# Design review: a nanobody against the YcgR PilZ domain

The starting design was a 123-residue nanobody with no reliably predicted position on its target, the PilZ domain of the Escherichia coli flagellar brake protein YcgR. All structures and outcomes here were computed, and none was measured in a laboratory.

Target sequence: QRRRYFRISAPLHPPYFCQTKLADNSTLRFRLYDLSLGGMGALLETAKPAELQEGMRFAQIEVNMGQWGVFHFDAQLISISERKVIDGKNETITTPRLSFRFLNVSPTVERQLQRIIFS

Starting design: QLQLVESGGGLVQAGGSLRLSCTASGFGYAMGWFRQGPGKEREFVASIRVGFGTTYYADSVKGRFTISRDNAKNTLYLQMNSLKSEDTAVYYCAAIREGSYYKPNDPDSYDYWGKGTRVTVSS

Co-folded model of the target and the binder:
């Protein structure tokens, strides 16, 4: 069951970075791509780790949104897709795109997300 | 309750160095240092996210101060180098024990505060 939410694009400069722990306790870092009340899209700037699979749940993904503050979300990875981008050499490259659904968002976090999304 | 006890303050000449310590009675979600100079409002100095270790600094201290944490000793440090008279202040340790949202540089985000340790930088 999916709810449709209004989404906004994350800023490009400076980017908002996200991080979380994988099962082996290593840190996975990714860049925020877009944001809604119900979830976020993110881009990996490295190769996808083999253990990263759709359906996985993550506790307390850290999302640094600059002057808006630092958020921690429990979230489920809904999909992993490919995004084609043009690099600095004018060549098309493919980066992994992650789509997350937020779980159990507190009223405090929801209010701050509303401020960011709807100004 | 989380208790925070600062130490390491003192009198130091400009250009010198000093290390502040803050011993916590438990771990926090994030910890930081704030300071209040004579006749001034309390201002942000530095913070660190427990776990990931992400650090934030006020522009006025970047390159001179380093925040760090020893998880085994439950102790927060502030290494202060190249001290200036403008750094004279009471330095407060602050912490957030739990949460899913905070602004690192906003004192209203922090739930627990130490009593402070005094740093005086002489010319």

Numbering runs sequentially along each chain and follows no antibody scheme. Every change was made in the binder, on the best design so far, called the template.

## Y29H/R49N/Y101Q

Y29H/R49N/Y101Q gave a design predicted to bind as poorly as the template. The changes replaced tyrosines in CDR1 and CDR3 and removed a positive charge from CDR2. Neither nanobody could be placed reliably, leaving no contacts to compare, and the starting design remained the template.

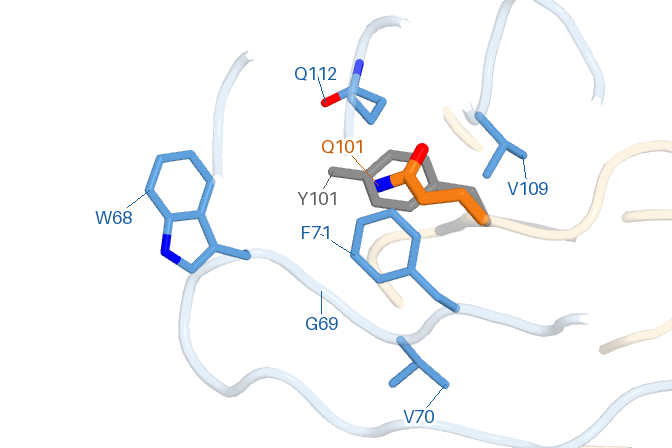
Y101Q beside target W68, G69, V70, F71, V109 and Q112, with the old side chain gray, the new one orange and target residues blue. In every panel, a dashed line is a polar contact in that particular model; a bond that most other predictions lack is treated as absent in the text.

## Y29S/G51R/K103L

The Y29S/G51R/K103L variant was predicted to associate more readily than the template, and replaced it. A defined pose emerged, in which R51 in CDR2 lay against target K21 and hydrogen-bonded to the backbone of target A59 and Q60. L103 in CDR3 grazed target Q67, W68 and G69, while S29 made no consistent contact. Arginine offers reach and side-chain hydrogen-bond donors that glycine lacks, which may have helped, but no change was tested alone.

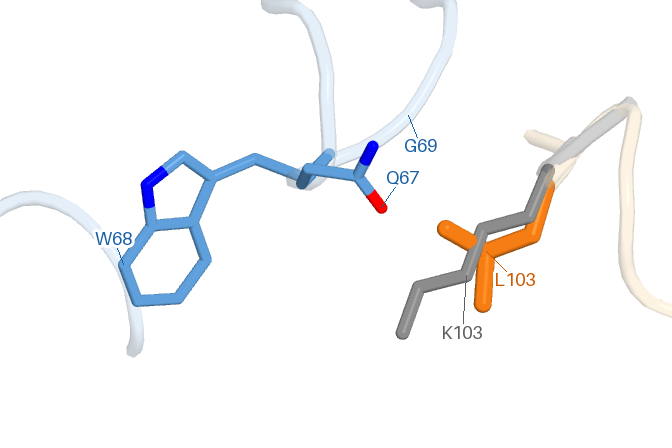
K103L beside target Q67, W68 and G69.

## R49H/Y101H

For R49H/Y101H, predicted binding strength shrank. In the template, R49 formed a salt bridge with target E62 and rested against target V70. Binder Y101 hydrogen-bonded to the backbone of target W68 and met target G69, F71 and Q112. With both histidines the pose became uncertain. Histidine is shorter than arginine and mostly neutral, so it was probably a poor substitute beside E62.

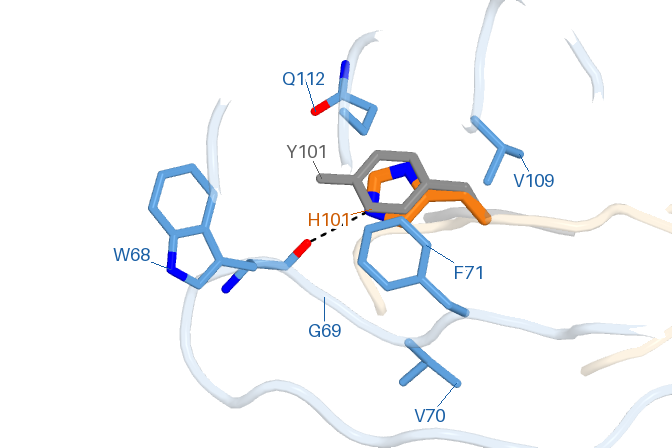
Y101H beside target W68, G69, F71 and Q112.

## R49N/F52W

R49N/F52W produced a looser predicted binder than the template. F52 in CDR2 had covered a strand surface formed by target Q19, T20, K21, T27 and E62. Tryptophan added bulk there, and asparagine removed the charge that paired with E62. Either could have hurt, and the variant had no dependable pose to distinguish them.

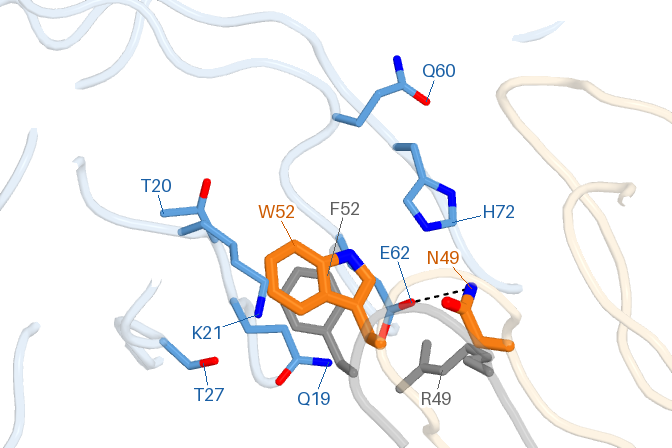
F52W and R49N beside target Q19, T20, K21, T27 and E62.

## F52N/N105T

The F52N/N105T variant was expected to associate far less readily than the template. Its placement was unresolved. Binder N105 in CDR3 had made no lasting contact, so exchanging the broad ring of F52 for a small polar amide seemed the likelier cause, although an effect of N105T on loop shape remained possible.

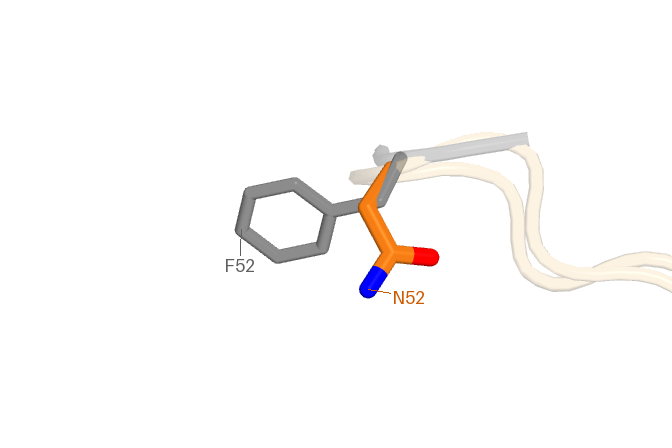
F52N, with the old binder laid onto the new pose and no target residue near enough to draw.

## S100I/Y101G/D111N

For S100I/Y101G/D111N, computed binding strength fell sharply. Binder S100 had shared a backbone-to-backbone hydrogen bond with target H72, next to the packed ring of binder Y101, while D111 had no regular partner on the target. These CDR3 changes put a branched side chain beside a flexible glycine and removed a charge. No reliable pose remained to show which mattered.

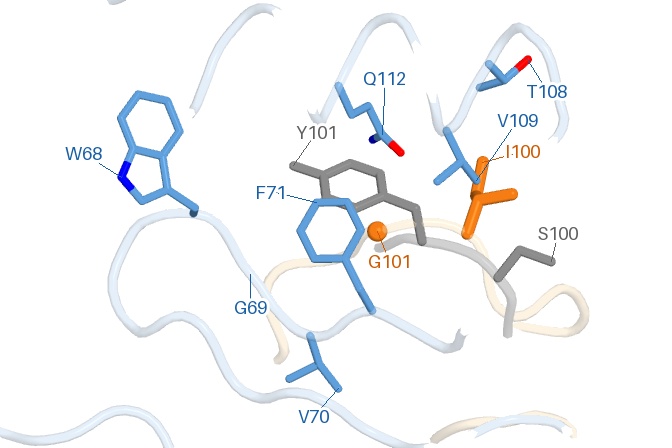
Y101G and S100I beside target W68, F71, T108, V109 and Q112.

## Y56W/Y101H

Y56W/Y101H yielded a binder predicted to be about as tight as the template, which was kept. Y56, at the edge of CDR2, had touched and hydrogen-bonded to target N64, whereas W56 found no stable contact. H101 preserved the bond to the target W68 backbone and the packing against F71 and Q112, though not G69. Binder R49 also lost its packing against target E62. Histidine could apparently do much of the tyrosine's work, which pointed to R49H as the likelier liability in R49H/Y101H.

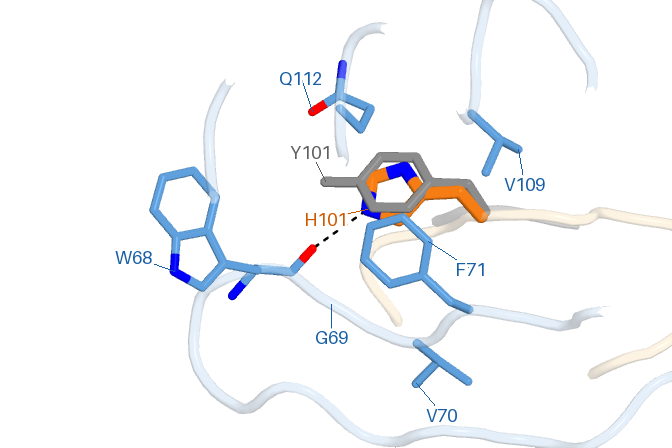
Y101H near target W68, G69, V70, F71 and Q112.

## R49I/F52K/G99Y/Y102V

The R49I/F52K/G99Y/Y102V variant was modelled as associating far less readily than the template. Binder Y102 had paired its backbone with target V70 and lain against V70 and H72, while binder G99 only brushed H72. The changes removed that tyrosine ring, the F52 ring and the R49 charge, and added bulk at 99. With no trustworthy pose, the loss could not be divided among them.

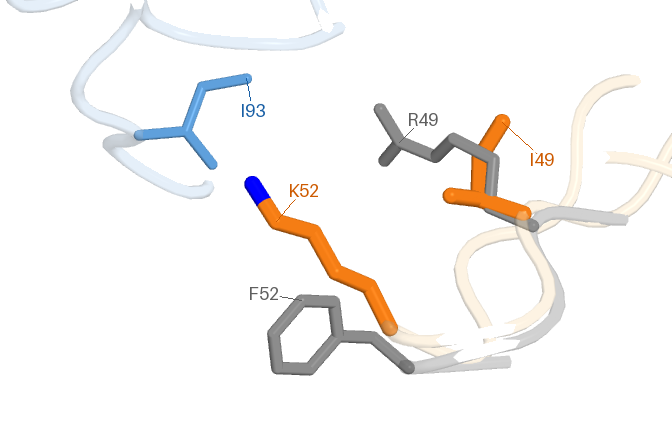
F52K and R49I with target I93, the old binder laid onto the new pose.

## F52I/Y101M

For F52I/Y101M, predicted binding strength dropped steeply. The binder lost the aromatic rings facing target Q19 and K21 on one side and F71 and Q112 on the other, and its position became unclear. Both replacements were hydrophobic, suggesting that hydrophobicity alone was not enough in this template.

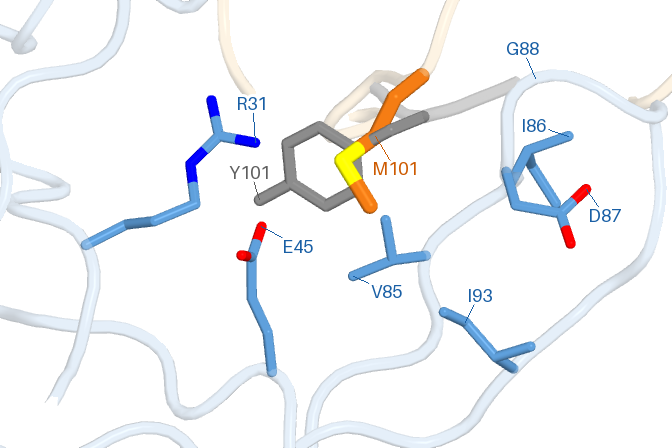
Y101M with target R31, E45, V85 to G88 and I93, the old binder laid onto the new pose.

## R49T/S100I/Y101G/L103I

R49T/S100I/Y101G/L103I gave a binder computed to be roughly as tight as the template, and was not carried forward. T49 replaced the salt bridge to target E62 with a hydrogen bond and still packed against it, and binder T54 gained a bond to E62 too. CDR3 made lighter contact: I100, G101 and I103 only skimmed the target, Y102 lost its packing against target H72, and P104 its packing against target V70. Gains in CDR2 may have offset losses in CDR3.

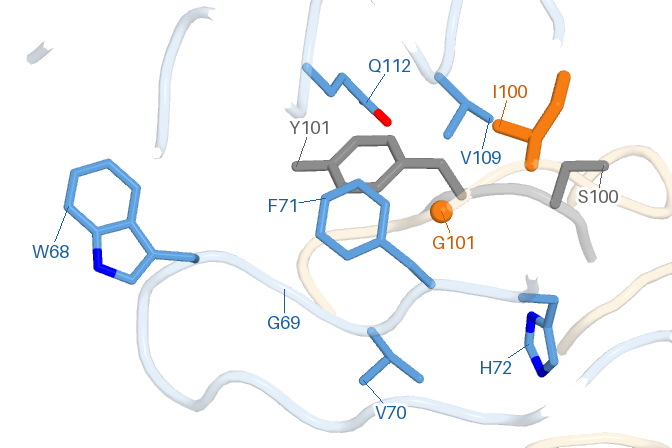
Y101G and S100I beside target V70, F71, H72, V109 and Q112.

## T54S/Y101F/D106S/P107A

The T54S/Y101F/D106S/P107A variant was predicted to associate much less readily than the template. T54 had hydrogen-bonded to target Q19, and Y101 to the target W68 backbone. Serine retains a hydroxyl, but phenylalanine does not. Binder D106 and P107 had no persistent target contacts, though they may have shaped CDR3. The pose was too uncertain to identify a cause.

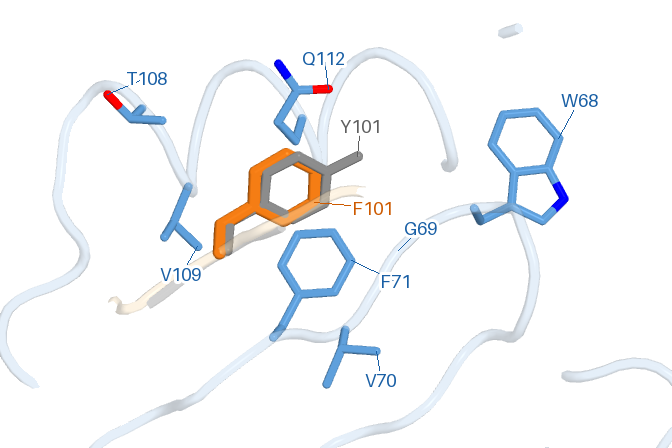
Y101F beside target W68, G69, F71 and Q112.

## G99Y/Y101I

For G99Y/Y101I, expected binding strength shrank greatly, and no clear pose survived. Isoleucine could not offer a side-chain hydrogen bond to target W68, and tyrosine brought a large ring to a position close to target H72. Both designs containing G99Y fared badly, consistent with a need for glycine's small size or flexibility, but neither isolated it.

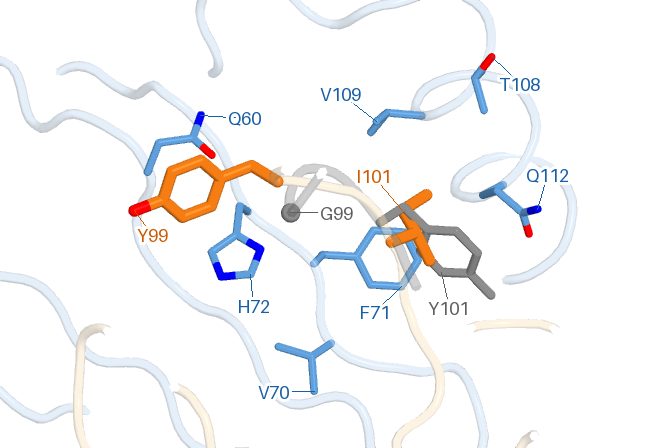
Y101I and G99Y beside target Q60, V70, F71, H72 and Q112.

## R49T/S100I

R49T/S100I produced a far tighter predicted binder and became the template. T49 again touched and hydrogen-bonded to target E62. I100 kept the backbone pairing with target H72, added another bond from its backbone to that residue, and set its side chain against target V109. Binder T54 gained packing against target N64.

Threonine plausibly suited the carboxylate at short range, while isoleucine reached a nonpolar surface on the target helix. The same pair had brought no gain alongside Y101G/L103I, so those two changes together had cancelled its benefit.

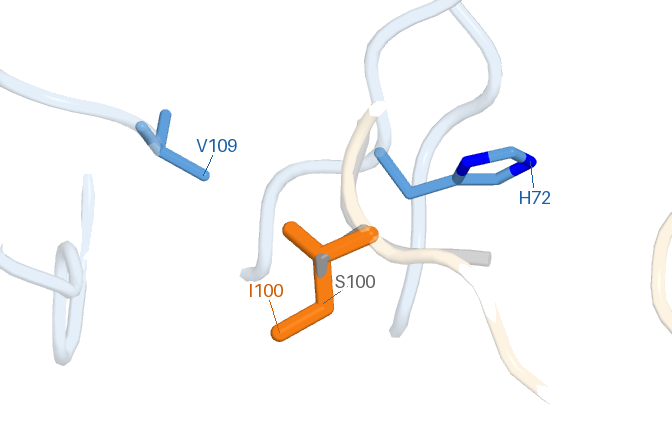
S100I beside target H72 and V109.

## F52V/R97P/Y101G/D111N

The F52V/R97P/Y101G/D111N variant was predicted to associate more readily than the template, and was carried forward. V52 retained target Q19 and E62 but gave up T20, K21 and T27. G101 lost the tyrosine's contacts and instead hydrogen-bonded through its backbone to target Q112. Binder positions 97 and 111 had no consistent contact before or after.

Elsewhere, T54 gained a hydrogen bond to target E62, the G99 backbone bonded to target S106, and I100 met target T108. R51 lost its bond to the target Q60 backbone, T54 its packing against target N64, and Y56 its packing against target V70. Smaller side chains may have let the loops settle differently, perhaps with proline restraining CDR3. Earlier designs with Y101G had not improved, so any benefit from it probably depended on context.

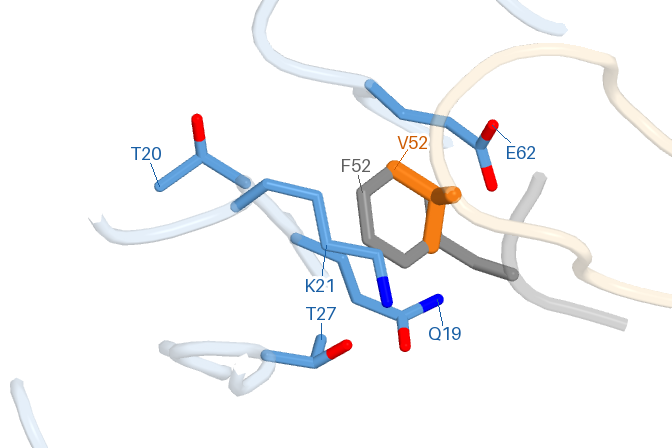
F52V beside target Q19, T20, K21, T27 and E62.

## T49S/V52F/I100S/L103K

For T49S/V52F/I100S/L103K, modelled binding strength declined, and the template was kept. S49 scarcely reached target E62, S100 traded target T108 for F71 and H72, and K103 only grazed target G69, where leucine had packed. The bonds from T54 to target E62 and from G99 to target S106 disappeared. F52 recovered its broad footprint, R51 bonded to the target A59 and Q60 backbone, and G99 bonded to target H72, but these gains evidently did not compensate.

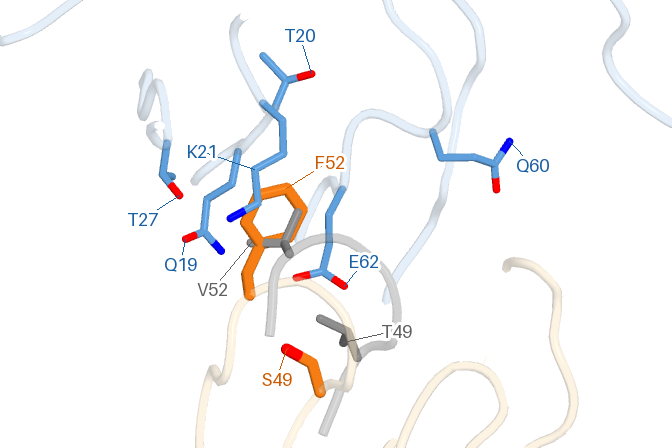
V52F and T49S beside target Q19, T20, K21, T27, Q60 and E62.

## The best design and what the target favored

The best design was the one produced by F52V/R97P/Y101G/D111N. It carried Y29S/R49T/G51R/F52V/R97P/S100I/Y101G/K103L/D111N in all, had a confidently modelled interface, and was predicted to bind far better than the start.

Final design: QLQLVESGGGLVQAGGSLRLSCTASGFGSAMGWFRQGPGKEREFVASITVRVGTTYYADSVKGRFTISRDNAKNTLYLQMNSLKSEDTAVYYCAAIPEGIGYLPNDPDSYNYWGKGTRVTVSS

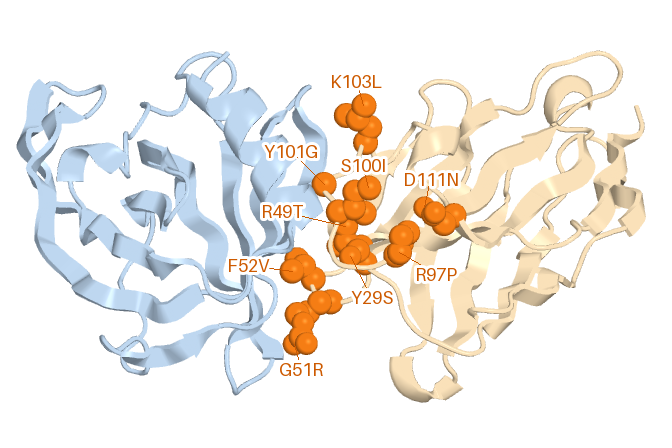
The final complex, with the target pale blue, the binder pale orange and side chains that differ from the start as orange spheres.

Around CDR2, the predictions favored hydroxyl-bearing side chains facing the target's polar strands: T49 bonded to target E62, T54 to target Q19 and E62, and Y56 to target N64. A compact V52 lay against target Q19 and E62, and the long R51 against target A59. A salt bridge to E62 was dispensable.

In CDR3, they favored backbone hydrogen bonds flanked by nonpolar packing. G99 and G101 bonded to target S106 and Q112, with the branched I100 between them against target T108. Aromatic Y102 paired its backbone with target V70, packed against V70 and H72, and hydrogen-bonded to H72. L103 and P104 covered target G69 and V70.

The predictions disfavored designs with histidine, asparagine, isoleucine or serine at binder position 49, tryptophan, asparagine, lysine or isoleucine at 52, tyrosine at 99, phenylalanine, methionine or isoleucine at 101, or valine at 102. Each came with other changes, so these are cautions about combinations. Y101G appeared in losing, neutral and winning designs, and was favored only in the design that also carried T49, V52, P97 and I100.